Designing an antibody Fv against a Frigoribacterium Asp23/Gls24 family protein

Our target was an Asp23/Gls24 family envelope stress response protein from an unclassified Frigoribacterium, or possibly one domain of it. The site was mostly helical, bringing together a stretch near the start of the chain, another toward its end, and a few neighbouring loop residues. Nothing here was measured: every structure and every outcome was a computed prediction.

The target sequence: MTSHELGDDARDALALELETLVDDIPGVAHIYQPRATLPALLAARQAPDPTTPPPPPRIEICDDGVIALTIATDADSISPDVAHRVHDALMAYLDKAGITATRIDVRIARVD

The starting antibody Fv: VH: EVQLVQSGAEVKKPGSSVKVSCKASGYINPFSYISWVRQAPGQGLEWMGEIGLLFGNTYYAQKFQGRVTITADESTSTAYMELSSLRSEDTAVYYCARYLLASQYFQYWGQGTLVTVSS VL: NFMLTQPHSVSESPGKTVTISCTRSSGDIGYNPVQWYQQRPGSAPTTVIYRNKKRPSGVPDRFSGSIDSSSNSASLTISGLKTEDEADYYCQSTDESFTDTVFGGGTKLTVL

Structure prediction before any mutation:
């Protein structure tokens, strides 16, 4: 089963599972929201309504089957090694889950 | 809250088969696995195998490959473990446990099912 | 395949600290997270540590976990021992593909 053959609800569920996995990988300091979801995230934070929908996933499962994320790494980590660890962990998860991605794009954000 | 309730104790003869059920209640994350772990009297925990709830994919410990079959019935929220060609060494408590792949630990355990294999 | 080796038993007095070791026979301990389970007599196991050092909700902070790459081992440390901590403790990990799960042989903790 490829990642883009999943329905929208299953993609969101998968993306949240992948966030859980990546948050705990040594050397990962933060997972950034995709820029396209920033307005929805800010609205969700500011709404006082108890029915406010949950924030959108930080990991993108694209229509072309690409899984994409942007991370910051810990100050005492070697960033390329952390990115390889993240990529390999995601591959192992997807393989065990029976899901194939077109590719996995792990980007390291420059901290300004 | 998730609960895992297993079928009752069984007494079996050598050479027969046993099928233990594990019924889940409450919300079940579709990316969960149901694992089977046994424990012989006075011994440690031994992983037997598991089934993924989204696609029904199975993985078995090499020791049990060929003797164990793990299945799930989504309509009843029940997983099953069948162990064939029983021997006296198979006397054990059999547990089911929910393995959430992203969290990588057995978060919920059934109460255990004693299977006694004797002549 | 790999094995996880634990001491058969450990004992210590209430209020003291005990450490239970878990040595991995092959592969690097740092690549596959280690979990720790507590089992009291007549009961199913429960998780006290997952992903090397994380505690599930409700587990007291006197339980801690660590790994040591030089000895290829994991450790469960219980400080401020209480009589309720008397139990069997098992470490657990997986192979790199997450298809084979292994438990250690178990350690009986006696609190005297």
């Amino acid at each position: 089963m490829t990642s883009h053959e999943l329905g929208d609800d299953a993609r969101d569920a998968l993306a949240l599972e992948l966030e859980t996995l990546v948050d705990d990988i040594p050397g990962v300091a933060h997972i950034y929201q995709p820029r396209a979801t920033l307005p929805a995230l800010l609205a969700a934070r500011q709404a006082p309504d108890p029915t406010t929908p949950p924030p959108p996933p930080r990991i993108e499962i694209c229509d072309d089957g690409v899984i994409a994320l942007t991370i910051a790494t810990d100050a005492d980590s070697i960033s390329p090694d952390v990115a390889h660890r993240v990529h390999d962990a995601l591959m192992a998860y997807l393989d065990k889950a029976g899901i194939t991605a077109t590719r996995i794009d792990v980007r390291i954000a420059r901290v300004d | 809250e998730v609960q895992l309730v297993q079928s009752g104790a069984e007494v079996k003869k050598p050479g027969s088969s046993v099928k233990v059920s594990c019924k889940a209640s409450g919300y079940i994350n579709p990316f969960s696995y149901i694992s089977w772990v046994r424990q012989a009297p006075g011994q440690g925990l031994e992983w037997m195998g598991e089934i993924g709830l989204l696609f029904g994919n199975t993985y078995y410990a090499q020791k049990f490959q060929g003797r164990v079959t793990i299945t799930a019935d989504e309509s009843t929220s029940t997983a099953y473990m069948e162990l064939s060609s029983l021997r006296s060494e198979d006397t054990a408590v059999y547990y089911c446990a929910r393995y959430l792949l992203a969290s990588q630990y057995f978060q919920y355990w059934g109460q255990g099912t004693l299977v006694t294999v004797s002549s | 395949n790999f094995m996880l080796t634990q001491p058969h038993s450990v004992s210590e007095s209430p209020g003291k600290t005990v450490t239970i070791s878990c040595t991995r026979s092959s592969g690097d301990i740092g690549y596959n997270p280690v979990q720790w389970y507590q089992q009291r007599p007549g009961s199913a196991p429960t998780t006290v540590i997952y992903r090397n050092k994380k505690r599930p909700s409700g587990v007291p902070d006197r339980f801690s976990g660590s790994i040591d790459s030089s000895s290829n081992s994991a450790s469960l440390t219980i400080s401020g021992l209480k009589t309720e901590d008397e139990a069997d403790y098992y470490c657990q990990s997986t192979d790199e593909s997450f298809t084979d799960t292994v438990f250690g042989g178990g350690t009986k903790l006696t609190v005297l």

I'll mark heavy chain residues with H: and light chain residues with L:, leaving target residues without a prefix. Numbering runs sequentially along each chain and follows no antibody scheme.

In the starting model, much of the antibody gathered around K96. H:E50 formed a salt bridge with it, H:Y33, H:N57 and H:Y59 hydrogen-bonded to its backbone, and H:L101 lay against it and Y93. On the earlier helical stretch, H:F31 covered A13, L14 and E17, while L:R51 and L:K54 paired with D24. This antibody was our first running best.

1. Carrying H:L101->Y, the binder was predicted to be essentially unchanged in binding relative to the running best. The leucine, in CDR-H3, rested against Y93 and K96. Tyrosine kept both partners and reached L21 as well, but H:N29 and H:F31 lost contacts with E17, and L:R51 lost its hydrogen bond to the L21 backbone. The larger ring seemed to fit, with gains and losses perhaps cancelling. Leucine stayed.

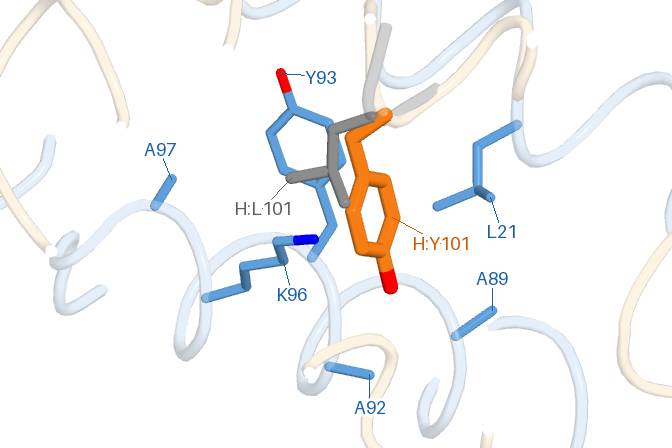
H:L101->Y is shown with the old side chain in gray, the new one in orange, and target residues including L21, Y93 and K96 in blue. These views use one predicted model apiece and draw its polar contacts as dashes; a bond that most other predictions lack is treated as absent in the text.

2. L:F98->Y made no real difference to predicted complex formation. In CDR-L3, either ring lay against A92, and either residue hydrogen-bonded to K96 through its own backbone. The added hydroxyl found no partner, which may be why it offered nothing. Elsewhere the bond from H:N29 to E17 disappeared, and phenylalanine was retained.

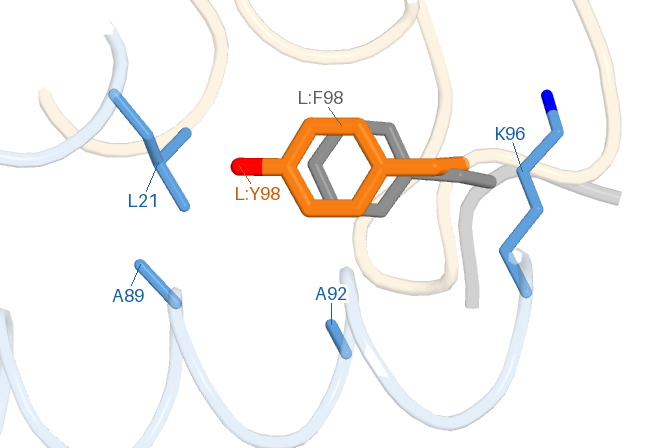
L:F98->Y is shown beside target residues L21, A89, A92 and K96.

3. For the L:S97->R variant, the predicted strength of binding grew. Direct contacts did not explain this, since the CDR-L3 serine only grazed K96 and the arginine only grazed A92 and K96. Farther away, the backbones of H:L101 and H:A102 gained hydrogen bonds to E17, and L:Y31 met P26, while H:N29, L:R51 and L:K54 each gave up a contact. The benefit may have come from a shift in how the whole antibody sat. This design became the running best.

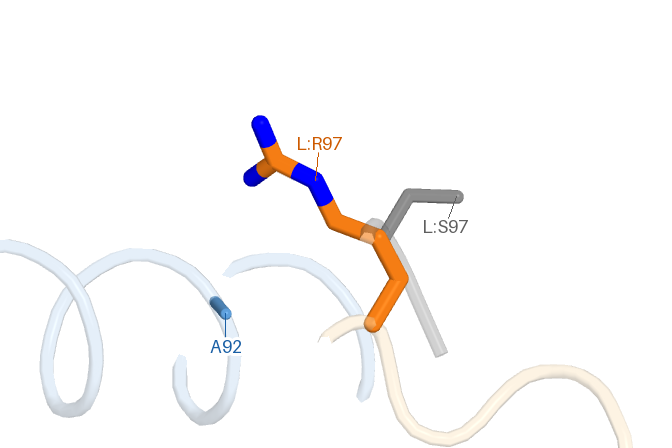
L:S97->R is shown next to target residue A92.

4. With H:L101->M, the binder was expected to bind about as well as the running best. Methionine preserved the packing against Y93 and K96 and added A97. The backbone bonds from H:101 and H:102 to E17 were lost, though the bond from H:N29 returned, among other small changes. Like tyrosine, methionine apparently supplied enough nonpolar surface to stand in for leucine. The mutation was not kept.

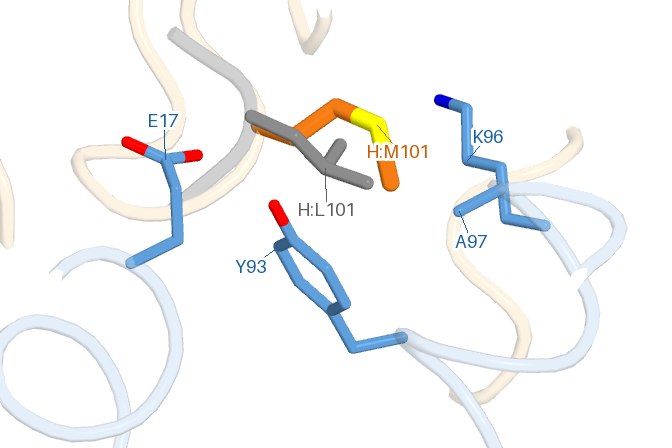
H:L101->M is shown among target residues E17, Y93, K96 and A97.

5. The consequence of L:R97->G for complex formation was a predicted loss. Glycine, like arginine, hardly reached the target, but the model lost contacts from H:L100 and H:L101 to E17 and from H:F31 to I99. A new hydrogen bond from H:Y99 to K96 evidently did not compensate. Glycine's flexibility may have loosened the loop, although that is only an inference. Arginine stayed.

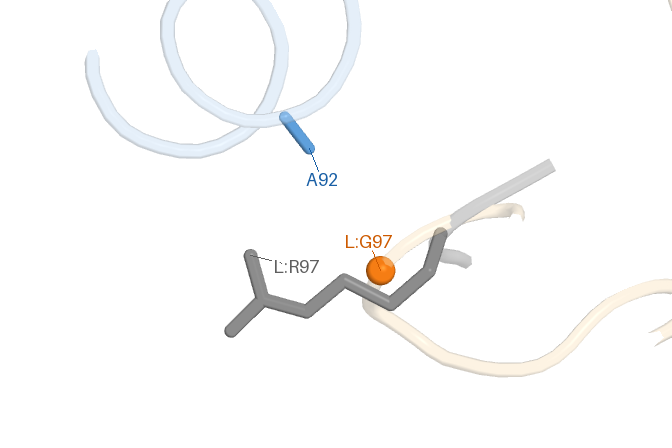
L:R97->G is shown with target residue A92.

6. For the H:L101->K variant, the computed strength of binding shrank sharply. Leucine had packed against Y93 and K96 and bonded to E17 through its backbone. With lysine, the antibody could not be placed reliably on the target, so there were no new contacts to read. Since uncharged tyrosine and methionine had been tolerated, the likely trouble was a positive charge in a packing position next to the positive K96. The design was set aside.

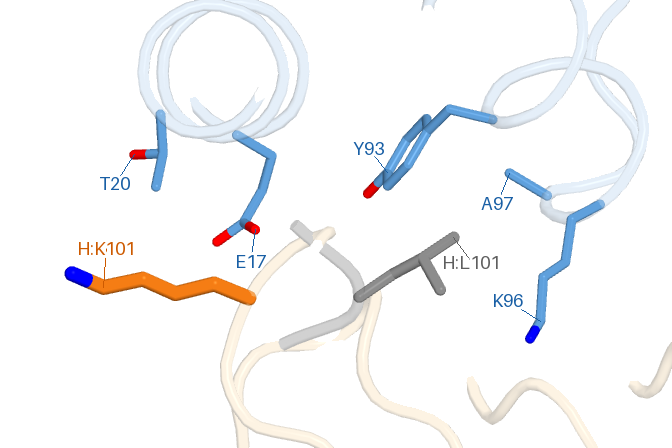
H:L101->K is shown near target residues E17, T20, Y93 and K96.

7. Carrying H:F31->D, the binder was severely impaired in predicted binding compared with the running best. This CDR-H1 phenylalanine had spread across A10, A13, L14, E17 and I99, a largely nonpolar patch. The aspartate variant gave no trustworthy bound arrangement. Plausibly, it both removed the hydrophobic cover and brought a negative charge close to E17. The running best stood.

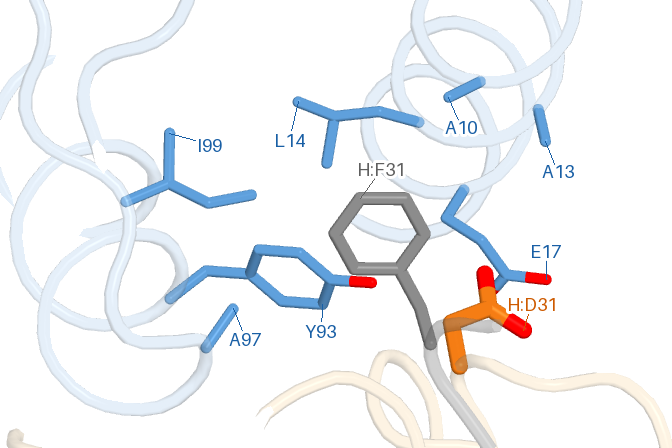
H:F31->D is shown with target residues including A10, A13, L14, E17 and I99.

8. H:A102->S left modelled complex formation much as it was. The CDR-H3 alanine had touched E17, T20 and L21, with a backbone hydrogen bond to E17. Serine also bonded to E17 and stayed against T20, but let go of L21. H:N29 and H:Y99 gained hydrogen bonds while other contacts fell away. It looked like an even trade, and serine was not adopted.

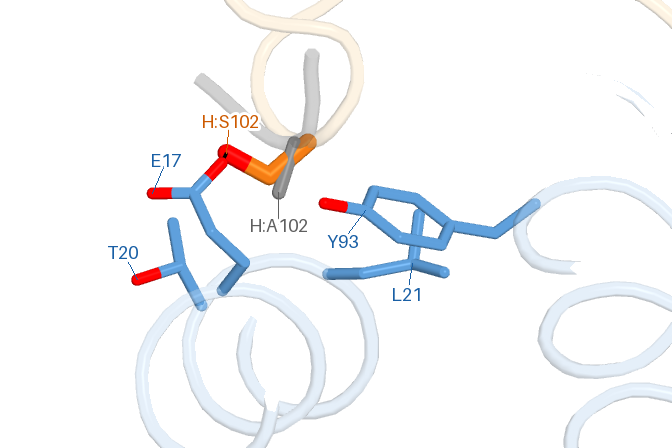
H:A102->S is shown beside target residues E17, T20, L21 and Y93.

9. For the H:A102->V variant, the expected strength of binding fell. Valine still packed against E17, T20 and L21, but the backbone hydrogen bond to E17 was gone. H:F31 and H:F55 also came off I99, despite gains around K96 and A97. A side chain that branches so close to the backbone may have kept the loop from settling against the helix. This mutation was dropped too.

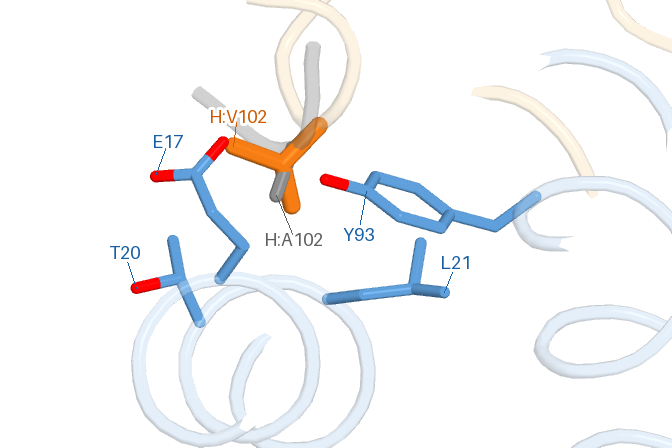
H:A102->V is shown among target residues E17, T20, L21 and Y93.

10. With H:Y59->V, the binder was about level with the running best in predicted binding. The CDR-H2 tyrosine had leaned on K96 and hydrogen-bonded to its backbone, whereas valine scarcely reached it. So a visible hydrogen bond could go at little apparent cost, perhaps because other residues still held K96. Tyrosine remained.

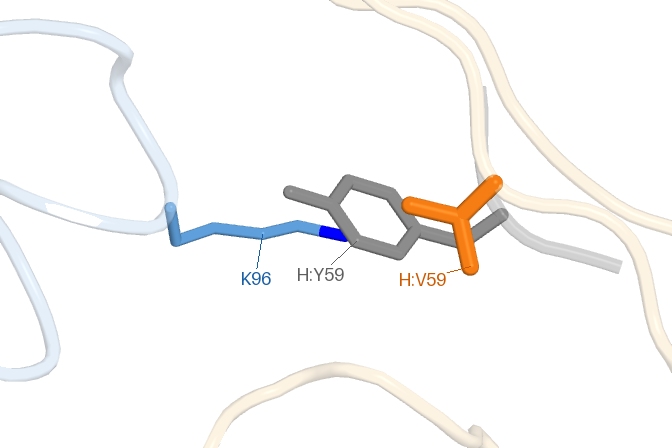
H:Y59->V is shown next to target residue K96.

11. H:A102->R brought a predicted gain in complex formation. Arginine preserved the backbone hydrogen bond to E17 and the packing against E17 and T20, gave up L21, and added a salt bridge to E17. L:P33 also came into contact with D24. Unlike valine, arginine is slender near the backbone, which probably let it fit while presenting a positive charge to an acidic stretch of helix. This design, which also carried L:R97, became the running best.

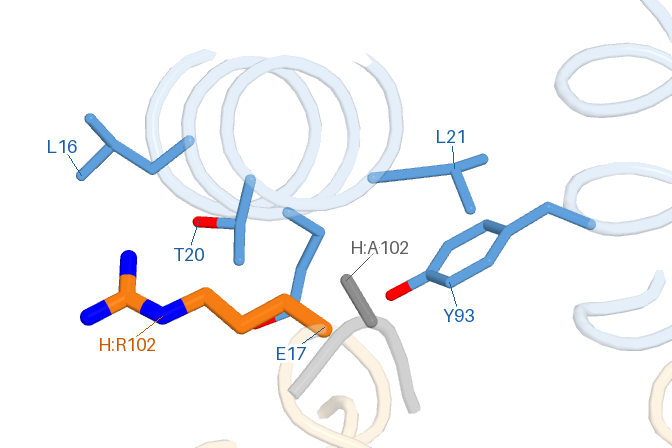
H:A102->R is shown with target residues including L16, E17, T20 and L21.

12. For the L:F98->W variant, the modelled strength of binding shrank. By now the phenylalanine lay against L21, A92, Y93 and K96, and tryptophan kept all of these along with the backbone bond to K96. Elsewhere, H:R102 lost its backbone bond to E17, H:F31 left I99 and L:Y31 left P26, although H:L101 and L:K54 gained contacts. The bulkier ring may have nudged the rest of the interface out of position. Phenylalanine stayed.

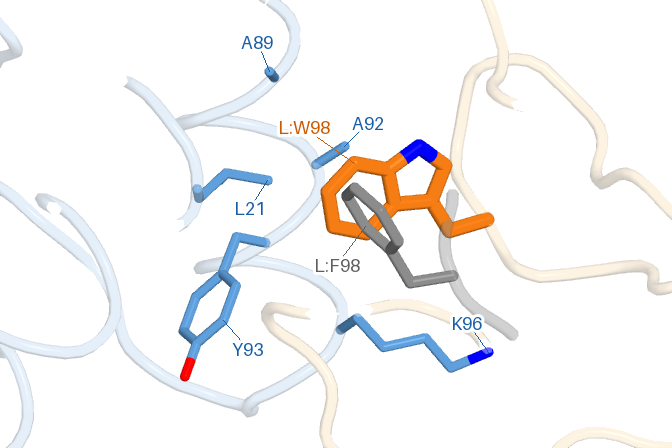
L:F98->W is shown among target residues L21, A92, Y93 and K96.

13. Carrying H:N57->T, the binder showed no appreciable change in computed binding from the running best. The CDR-H2 asparagine had hydrogen-bonded to the K96 backbone, and threonine merely brushed that residue. As with H:Y59, this bond seemed dispensable when removed alone. Asparagine was retained.

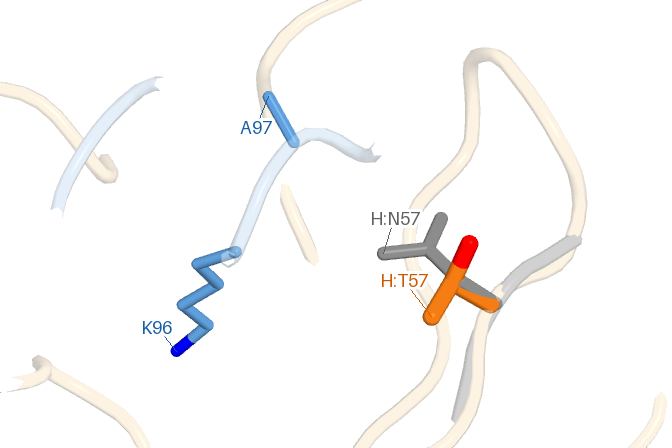
H:N57->T is shown beside target residues K96 and A97.

14. The predicted effect of L:R97->H on complex formation was a loss. In the running best, this arginine had come to form a salt bridge with D95, a contact absent when it was introduced. Histidine, shorter and mostly neutral, only skimmed A92 and K96. It probably lacked both the reach and the charge to pair with D95, and arginine was kept.

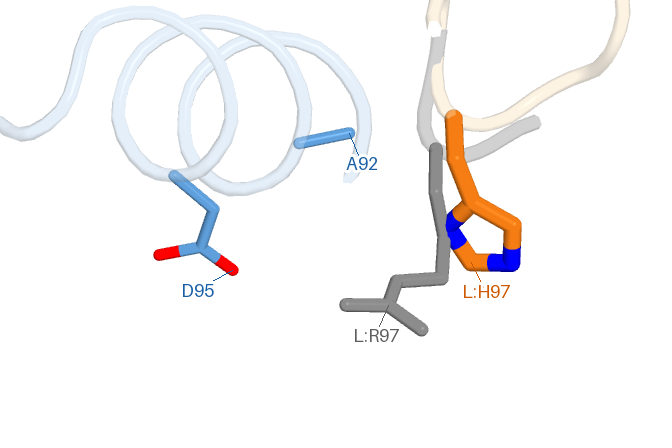
L:R97->H is shown with target residues A92 and D95.

15. For the H:F31->M variant, the predicted strength of binding grew greatly. Methionine held on to A13, L14 and E17 and exchanged I99 for Y93. Its neighbour H:P30 settled against A13, while H:R102 lost its contact with T20. A flexible nonpolar chain may have followed the surface between the helices more closely than a rigid ring, while supplying the hydrophobic cover that aspartate could not. The mutation was carried forward.

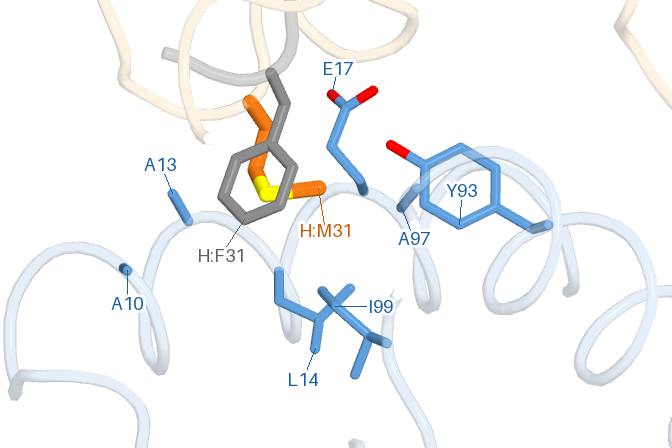
H:F31->M is shown with target residues including A13, L14, E17, Y93 and I99.

That last design was the best overall. It combined L:S97->R/H:A102->R/H:F31->M and was predicted to bind far better than the starting antibody, with a confidently modelled interface.

The final sequence: VH: EVQLVQSGAEVKKPGSSVKVSCKASGYINPMSYISWVRQAPGQGLEWMGEIGLLFGNTYYAQKFQGRVTITADESTSTAYMELSSLRSEDTAVYYCARYLLRSQYFQYWGQGTLVTVSS VL: NFMLTQPHSVSESPGKTVTISCTRSSGDIGYNPVQWYQQRPGSAPTTVIYRNKKRPSGVPDRFSGSIDSSSNSASLTISGLKTEDEADYYCQSTDERFTDTVFGGGTKLTVL

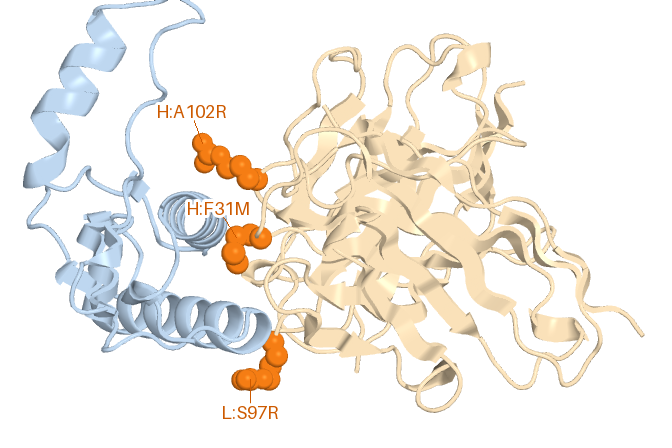
The whole final complex is shown with the target in pale blue, the binder in pale orange, and the side chains that differ from the start as orange spheres.

So what did this target want from a binder? The predictions favored nonpolar packing at the centre of the site. That meant a flexible methionine at H:31 against A13, L14 and Y93, an uncharged residue such as leucine, methionine or tyrosine at H:101, and a single aromatic ring at L:98. Around that centre they favored arginine at L:97, within reach of D95, and at H:102, beside E17. In the final model, H:R102 lay against L16 and kept its backbone bond to E17 without the salt bridge, so charge pairing may have been only part of its value.

The salt bridges from H:E50 to K96 and from L:R51 to D24 appeared in both the first and final models, though neither was tested by mutation. H:N57 and H:Y59 each tolerated a replacement. The predictions argued most strongly against aspartate at H:31 and lysine at H:101, and also against branching near the backbone at H:102, tryptophan's bulk at L:98, and trading the arginine at L:97 for glycine or histidine.